# A nanobody against the C-terminal loop of a 2Fe-2S ferredoxin

A proline in a loop near the target's C-terminus lay at the centre of the binding site, with several nanobody side chains gathered around its ring. The target was a 2Fe-2S ferredoxin from Cytophagales, and the binder was a 117-residue nanobody (VHH). All structures and binding outcomes described here were computed, not measured.

Target sequence: MPTVVIANLQSKSIHCEDKRESLLDILLSATDWMHACGAKGRCTTCKAKILSGMENLTPRTRPEEQYAKLNKLREDERLTCQTIPIGDVTIEVPKETQLPHLTYSK

Starting nanobody: EVQLVESGGGLVQPGGSLTLSCAASGFISSFNVVAWYRQAPGKKRELVAYIFRSGAIGYMKSVKGRFTISRDNAKNSVYLQMNSLRAEDTAVYYCAAKRLDENVGYWGQGTLVTVSS

Modelled complex:
């Protein structure tokens, strides 16, 4: 049962019962997360910074590799719609996609 | 201190249209995101639409295709065009915004939208 921790949302912890959910779907079950393209891997607005547990995410997809080549996805970032957590992961909401109704922390 | 002021609320019949405006006391362009929220009596406040400085836009599912958010930096305003209004759209609508380097957002006082025949 993977646990997703969002460090800069006061270490909000989300326990995932369904092991086949995308990281984005897990996040949306417990909080709001930006995903302008509708979770189709055609934008980078759903990205998260991975602080720990990158080895617990399914491998990068073709869309993620293409954004990395364009310098739009850093080595420590994943598109949350493109990956499934298979173990614990700690992530961070990038500053550029933070929303007004949530209170962020360092 | 930043102040956000909503306007354009009112009474409208089902199927009608309204345009809400959000103006800032400073520059609206200083915010990384401006968003509209709504709260109906006895219900939780919900995110309706957002627009980021980057141009990224999103909508809640029930309003997608009916509402349009836009930003006009020259008029120092963000707008919510609401078309095909339904009774369930009745709520107080709030504008909220957040700067890139700040951990909390700013909120307006709200404008009431009533959809009733």
């Amino acid at each position: 049962m993977p646990t997703v921790v969002i460090a800069n949302l006061q270490s909000k912890s989300i326990h995932c019962e369904d092991k086949r959910e995308s990281l984005l779907d897990i996040l949306l079950s417990a909080t709001d997360w930006m995903h302008a393209c509708g979770a189709k891997g055609r934008c980078t607005t759903c990205k998260a910074k991975i602080l720990s547990g990158m080895e617990n995410l399914t491998p990068r997809t073709r869309p993620e590799e293409q954004y990395a080549k364009l310098n739009k996805l850093r080595e420590d970032e994943r598109l949350t719609c493109q990956t499934i957590p298979i173990g614990d992961v700690t992530i961070e909401v990038p500053k550029e996609t933070q929303l007004p109704h949530l209170t962020y922390s360092k | 201190e930043v102040q956000l002021v909503e306007s354009g609320g009112g009474l409208v019949q089902p199927g009608g249209s309204l345009t809400l405006s959000c103006a800032a006391s400073g520059f609206i362009s200083s915010f990384n995101v401006v968003a509209w929220y709504r709260q109906a009596p006895g219900k939780k406040r919900e995110l309706v639409a957002y627009i980021f400085r980057s141009g990224a836009i999103g909508y809640m599912k029930s309003v997608k295709g009916r509402f349009t958010i836009s930003r006009d930096n020259a008029k120092n305003s963000v707008y919510l065009q609401m078309n095909s209004l339904r009774a369930e759209d009745t709520a107080v609508y709030y504008c909220a915004a957040k700067r890139l380097d700040e951990n909390v957002g700013y909120w307006g006082q709200g404008t009431l939208v009533t959809v009733s025949s």

Residues were numbered sequentially along each chain, not by an antibody scheme. In the starting model, binder Val33, Ala35, Ala96 and Lys98 surrounded target Pro100, while framework residues Tyr37 and Trp107 met target His101. The nanobody's three binding loops spread outward from there: CDR1 reached target Glu96, CDR2 covered target Met34, and CDR3 touched target Lys95 and Tyr104. Each variant was made from the running best and compared with it.

## The proline pocket and the Met34 patch

Under the A96Y substitution, interaction with the target was predicted to be strongly disfavoured. Binder Ala96, at the base of CDR3, had rested against target Pro100, and with tyrosine there the nanobody could not be placed reliably. A phenol ring probably needed far more room than the methyl group it replaced.

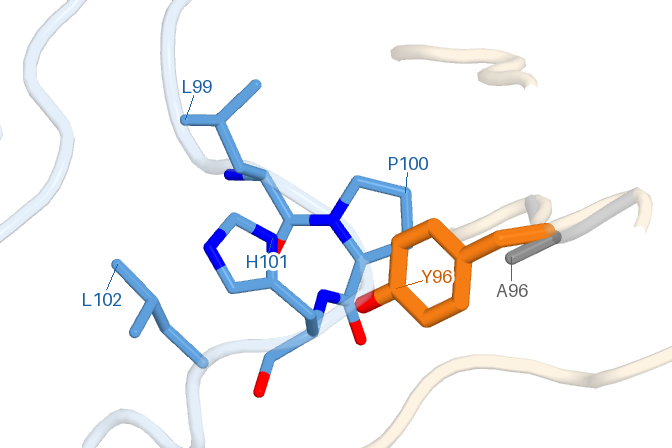
A96Y laid onto the earlier design's pose, with the old side chain in gray, the new one in orange and target Leu99, Pro100, His101 and Leu102 in blue. Throughout, dashed lines are the polar contacts of just the one model drawn; the text follows the consensus of the predictions, so the two can differ.

For the Y50N variant, the predicted affinity improved. Binder Tyr50 in CDR2 had packed against target Met34, whereas the smaller asparagine only grazed target Met34 and Leu99. Meanwhile, binder Leu47 gained packing against target Leu99. Removing the ring may have let the neighbouring surfaces settle together, since the asparagine itself made little contact. Y50N was carried forward in the running best.

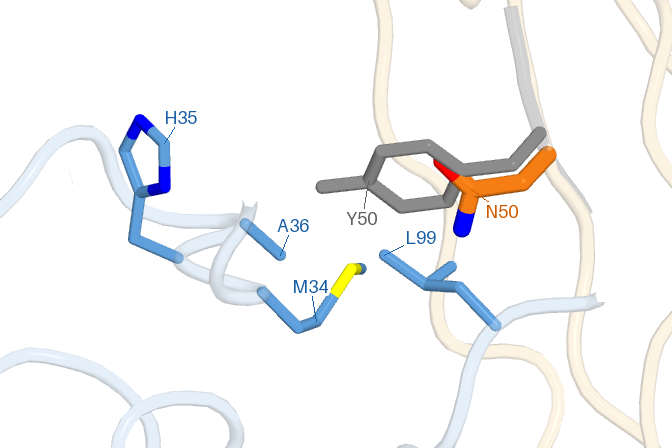
Y50N beside target Met34, His35, Ala36 and Leu99.

## CDR3 and CDR2 along the target loop

The N103E variant looked like a step backward in predicted binding. Binder Asn103 in CDR3 had formed a backbone-to-backbone hydrogen bond with target Tyr104 and packed against that residue. Glutamate lost the bond and merely brushed target Leu102, Thr103 and Tyr104. Packing also disappeared between binder Lys98 and target Gln98, and between binder Val104 and target Thr103. The acidic side chain appeared to loosen this stretch of CDR3, even though the lost bond involved only main-chain atoms.

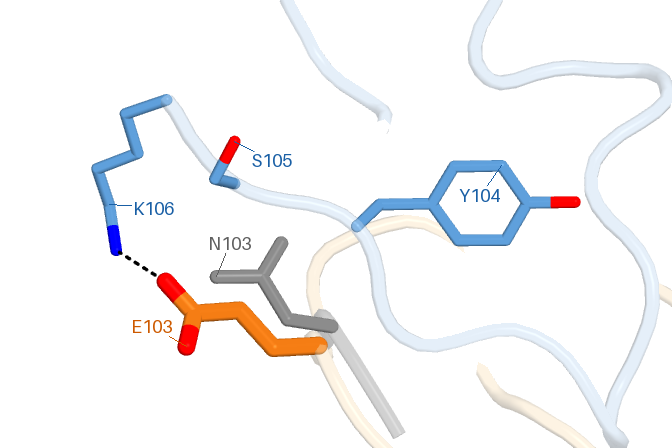
N103E with target Tyr104, Ser105 and Lys106.

F52Q seemed to diminish the computed affinity sharply. In the running best, binder Phe52 in CDR2 lay across target Met34, Glu96, Thr97 and Leu99, and glutamine retained only Met34. Binder Asn32 and Asn50 gained packing on target Glu96 and Met34, respectively, but binder Ala35 came off target Pro100 and binder Val104 off target Thr103. The flat, nonpolar ring probably bridged two target segments in a way that a flexible amide could not.

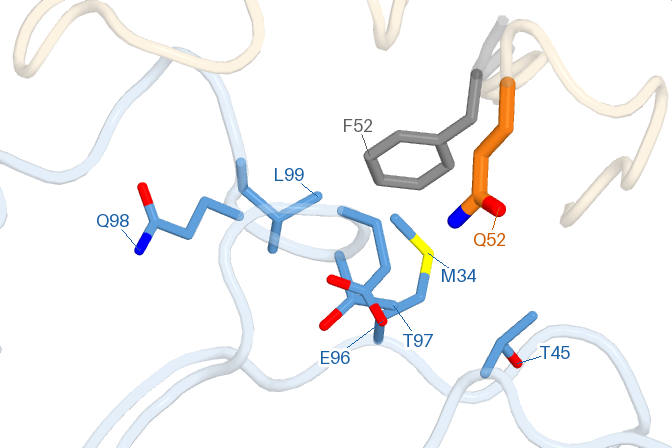
F52Q among target Met34, Thr45 and the stretch from Glu96 to Leu99.

The predicted effect of K98L on affinity was severely detrimental. Binder Lys98 in CDR3 had hydrogen-bonded to target Gln98 while lying against target Gln98, Pro100 and Tyr104. The leucine variant yielded no dependable model of the complex. Lysine offers a long hydrocarbon stem ending in a charged hydrogen-bond donor, and leucine's shorter, branched, nonpolar side chain presumably could not stand in for that combination.

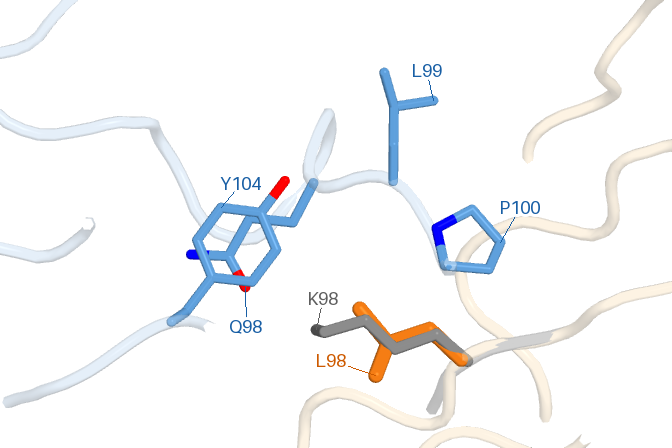
K98L superimposed on the earlier design's pose, with target Gln98, Leu99, Pro100 and Tyr104.

K98V greatly destabilized the modelled complex. The nanobody adopted a different pose, in which binder Val98 touched target Thr45 in place of the lysine's partners, Gln98, Pro100 and Tyr104. Valine, like leucine, lacks both the reach and the polar tip, which suggested that the lysine helped to set the orientation of the whole binder.

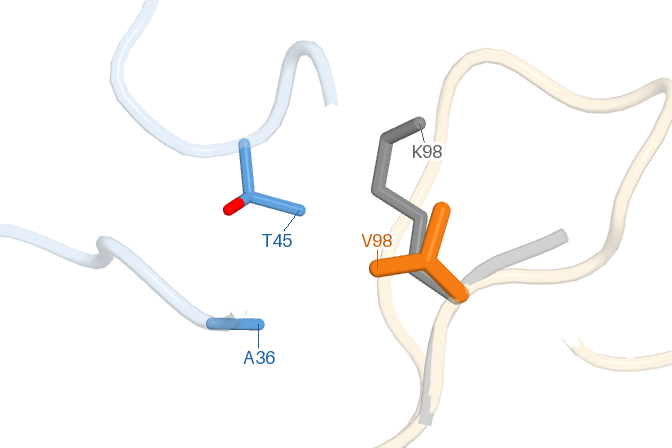
K98V with the old binder laid onto the new pose, near target Ala36 and Thr45.

With A56V, the calculations favoured interaction with the target. Binder Ala56 in CDR2 had made only glancing contact with target Met34 and Thr45, whereas valine packed against Thr45. Its added methyl groups probably filled a small gap beside the threonine, which offers some nonpolar surface of its own. The running best now carried Y50N/A56V.

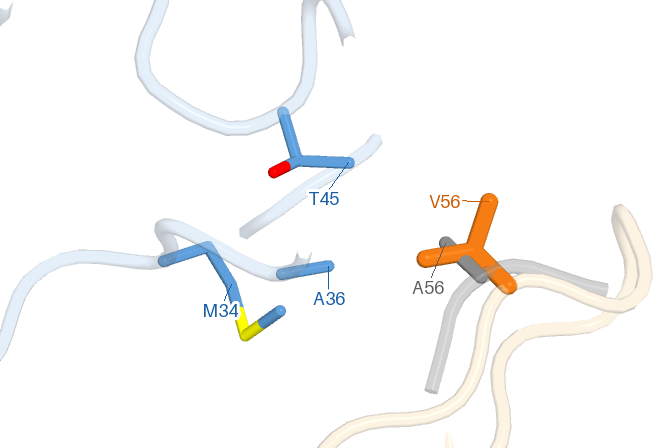
A56V next to target Met34, Ala36 and Thr45.

When K98L was made again on this new background, the predicted affinity declined steeply. Binder Lys98 had still held its hydrogen bond to target Gln98 and its packing on target Gln98, Pro100 and Tyr104, and leucine again left the binding mode unresolved. The added CDR2 contact evidently did not make the lysine dispensable.

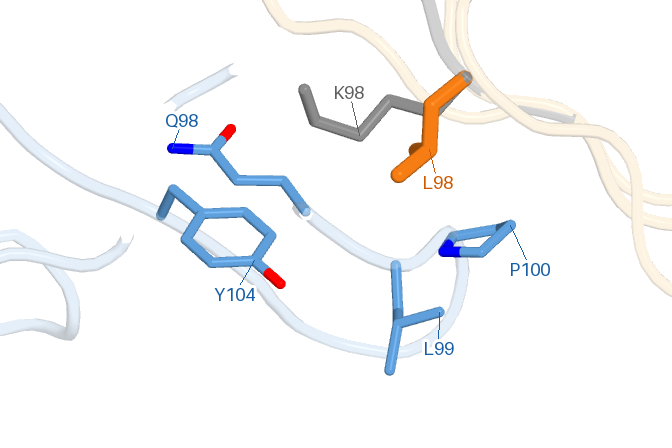
K98L laid onto the earlier design's pose, beside target Gln98, Leu99, Pro100 and Tyr104.

## The pocket walls and the Tyr104 edge

In the calculations, A35Y looked like a large step backward. Binder Ala35 in CDR1 had sat against target Pro100. Tyrosine kept that contact and added a hydrogen bond to the backbone of target Gln98, but the pose shifted. Binder Asn50, Phe52 and Trp107 gained packing on target Met34, Thr45 and Pro100, respectively. In exchange, binder Val33 left target Pro100, binder Phe52 left target Glu96, and binder Tyr37 lost its hydrogen bond to the backbone of target His101. The bulky ring seemed to have made new contacts by displacing more valuable ones.

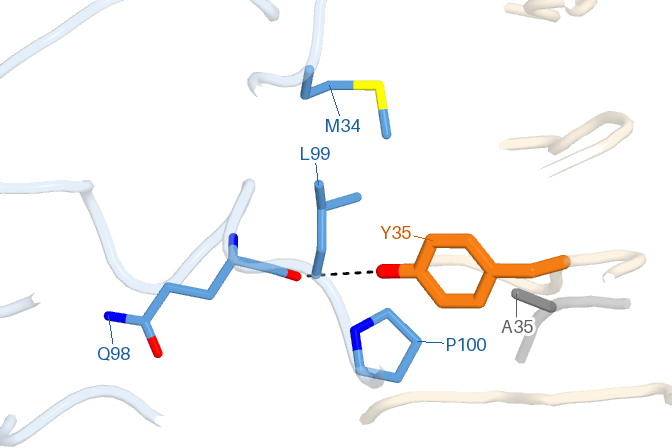
A35Y with target Met34, Gln98, Leu99 and Pro100.

N103L seemed to leave the predicted affinity intact. Like the asparagine, binder Leu103 paired its backbone with that of target Tyr104 and packed against the residue, and it also reached target Ser105 and Lys106. The side-chain amide therefore appeared unnecessary, while the extra contacts at the very end of the target chain brought no evident gain. The substitution was not kept.

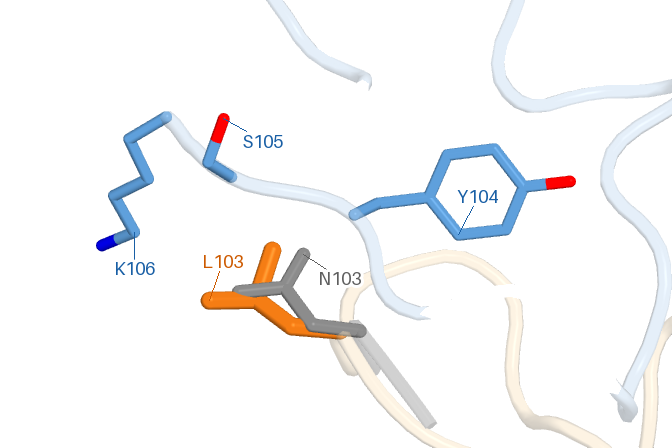
N103L alongside target Tyr104, Ser105 and Lys106.

The expected effect of A96V on affinity was strongly detrimental. Valine still touched target Pro100, as the alanine had, and binder Phe52 gained contact with target Gln98. However, binder Tyr37 lost both its packing on target Pro100 and its hydrogen bond to the backbone of target His101. Together with A96Y, this suggested that even modest added bulk at this position kept the target loop from seating against the framework.

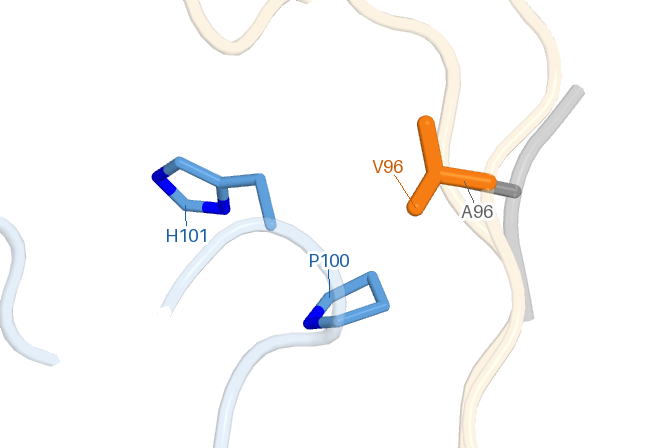
A96V beside target Pro100 and His101.

N103D was predicted to destabilize the complex. Aspartate preserved both the backbone hydrogen bond and the packing that binder Asn103 had made with target Tyr104, so the contacts did not explain the decline. Because aspartate closely matches asparagine in shape, and glutamate had also fared worse, negative charge was the likeliest cause.

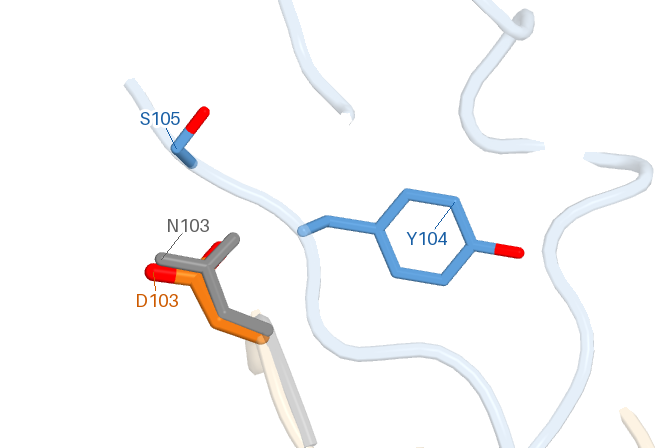
N103D near target Tyr104 and Ser105.

## The Glu96 flank and the pocket rim

Under the N32D substitution, modelled binding was heavily disfavoured. Binder Asn32 in CDR1 had hydrogen-bonded to the backbone of target Glu96, and no trustworthy pose emerged with aspartate. A carboxylate cannot donate a hydrogen bond as an amide can, and it would also bring a negative charge near the target glutamate. Either effect could have contributed.

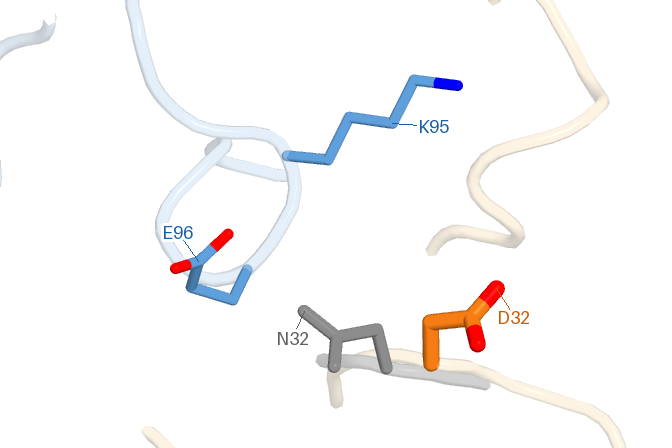
N32D with target Lys95 and Glu96.

For the G105A variant, the computed affinity fell markedly. Binder Gly105 in CDR3 had scarcely reached target Pro100, and alanine packed against it. At the same time, binder Lys98 lost its packing on target Gln98 and Tyr104, and binder Asn103 lost its backbone hydrogen bond to target Tyr104. The added methyl group may have wedged CDR3 away from the target, or the loop may have needed glycine's backbone freedom.

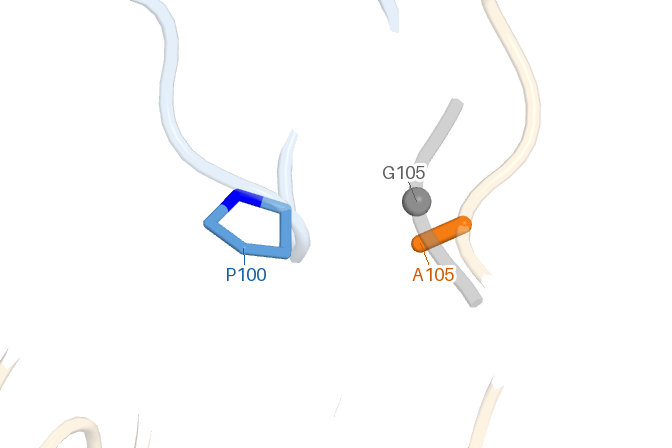
G105A next to target Pro100.

N32H looked like a major setback for predicted binding. Histidine retained the hydrogen bond that binder Asn32 had made to the backbone of target Glu96 and added packing on that residue, while binder Lys98 lost its packing on target Gln98. These small changes did not readily account for so large a decline. Keeping the hydrogen bond was evidently not enough, and the ring may have fitted less well than the compact amide.

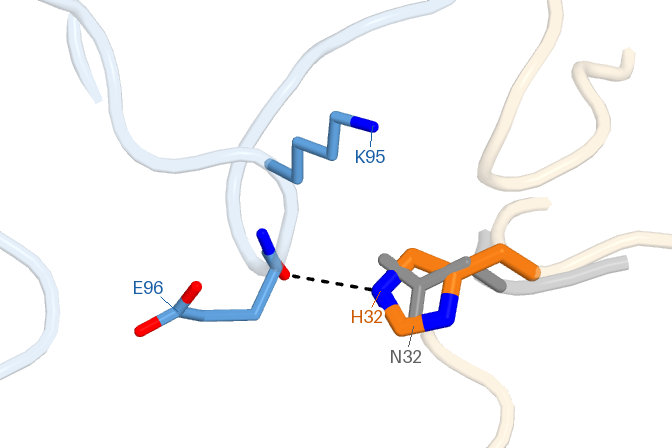
N32H beside target Lys95 and Glu96.

## Contacts across the three CDRs

N103Y appeared to leave the modelled affinity about where it was. Binder Tyr103 kept the asparagine's backbone hydrogen bond and packing with target Tyr104, and extended to target Ser105 and Lys106. As with leucine, this edge accommodated a larger uncharged side chain without apparent benefit. The running best retained Asn103.

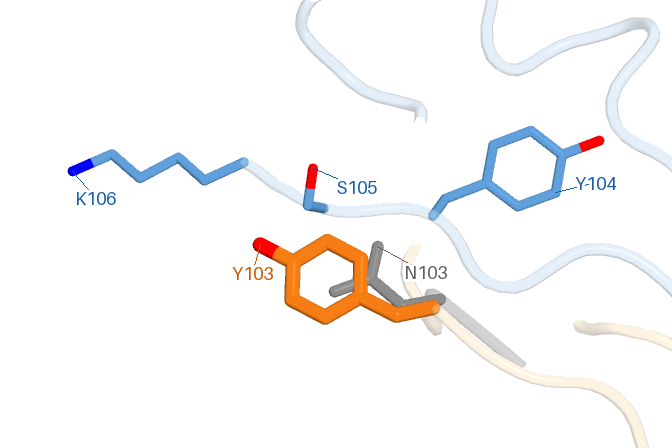
N103Y with target Tyr104, Ser105 and Lys106.

The computed effect of F52K on affinity was highly detrimental. Binder Phe52 had covered target Met34, Glu96 and Thr97 in the running best, and the lysine variant could not be positioned with confidence. Although lysine could in principle pair with target Glu96, this result and F52Q both suggested that the patch was better served by a broad hydrophobic face than by a flexible polar chain.

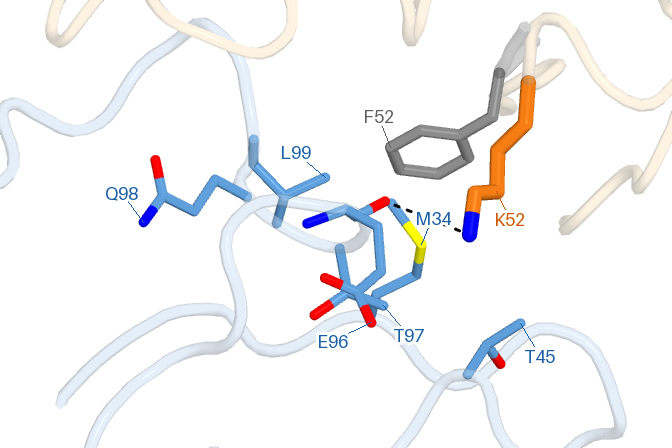
F52K superimposed on the earlier design's pose, with target Met34, Thr45 and Glu96 through Leu99.

N103G destabilized the predicted complex. Glycine maintained the backbone hydrogen bond to target Tyr104 but gave up the packing that binder Asn103 had supplied. The main-chain bond alone thus seemed insufficient. The lost packing, greater flexibility in CDR3, or both could have caused the decline.

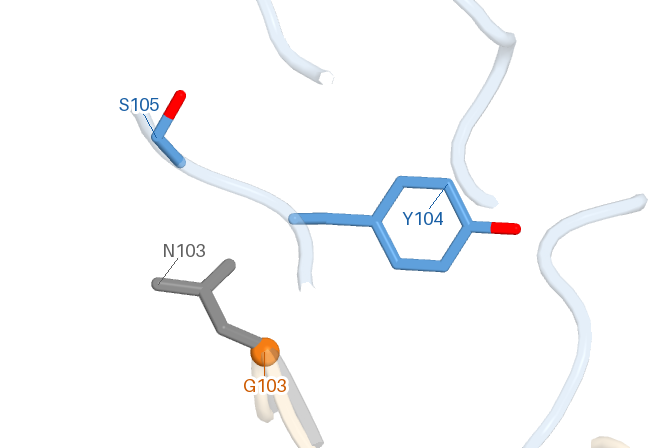
N103G near target Tyr104 and Ser105.

With V33I, interaction with the target was predicted to be disfavoured. Isoleucine at this CDR1 position touched target Pro100 as valine had, and binder Asn32 gained packing on target Glu96. However, binder Ala35 came off target Pro100, binder Phe52 came off target Glu96, and binder Tyr37 lost its hydrogen bond to the backbone of target His101. A single extra carbon was apparently enough to disturb the seating of the proline.

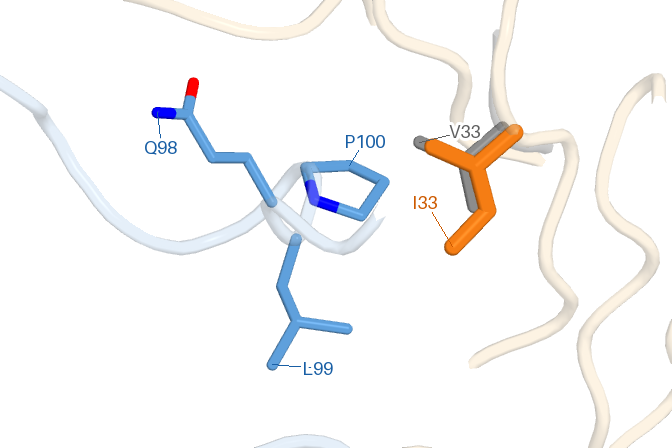
V33I beside target Gln98, Leu99 and Pro100.

## The assembled interface

The best design overall was Y50N/A56V, which was predicted to bind far better than the starting nanobody and gave a confidently modelled interface.

Final sequence: EVQLVESGGGLVQPGGSLTLSCAASGFISSFNVVAWYRQAPGKKRELVANIFRSGVIGYMKSVKGRFTISRDNAKNSVYLQMNSLRAEDTAVYYCAAKRLDENVGYWGQGTLVTVSS

Both retained substitutions lay in CDR2, and each had improved the prediction when introduced as a single step. The original contacts around target Pro100 and His101 remained. The final model also showed a salt bridge between binder Asp101 and target Lys95, packing of binder Leu100 on target Lys95 and Glu96, and packing of binder Val104 on target Thr103. None of those binder positions was varied.

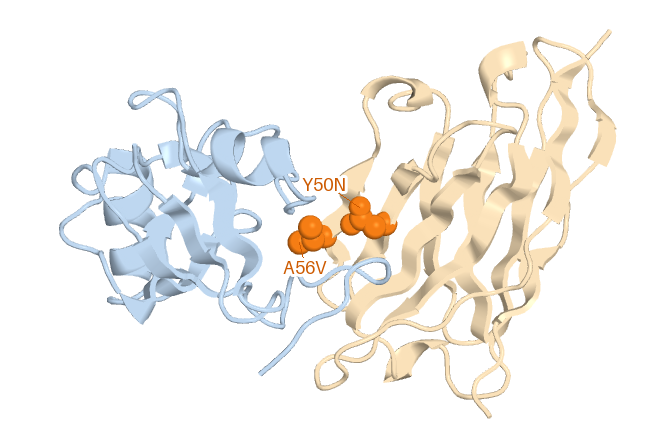
The whole final complex, with the target in pale blue, the binder in pale orange and the Y50N/A56V side chains as orange spheres.

Taken together, the predictions favoured a close-fitting pocket for target Pro100, built from small binder residues: Val33, Ala35 and Ala96, with Gly105 at the rim. Every enlargement tried at these positions was unfavourable. Several also cost binder Tyr37 its hydrogen bond to the backbone of target His101, so that contact appeared worth preserving, although neither Tyr37 nor its fellow His101 contact, Trp107, was substituted.

Around the pocket, the predictions favoured binder Lys98 for its long reach and its hydrogen bond to target Gln98, the aromatic Phe52 across target Met34, Glu96 and Thr97, and the compact, neutral Asn32 at the backbone of target Glu96. Binder position 103 did best with an uncharged side chain that packed on target Tyr104 while keeping the backbone bond, and asparagine, leucine and tyrosine served about equally. In CDR2, the smaller asparagine was preferred to tyrosine at position 50, and a valine reaching target Thr45 was preferred to alanine at position 56. The binder changes that the predictions argued against were added bulk around the proline, acidic residues at 32 or 103, histidine at 32, glycine at 103, flexible polar chains at 52, and shorter nonpolar side chains at 98.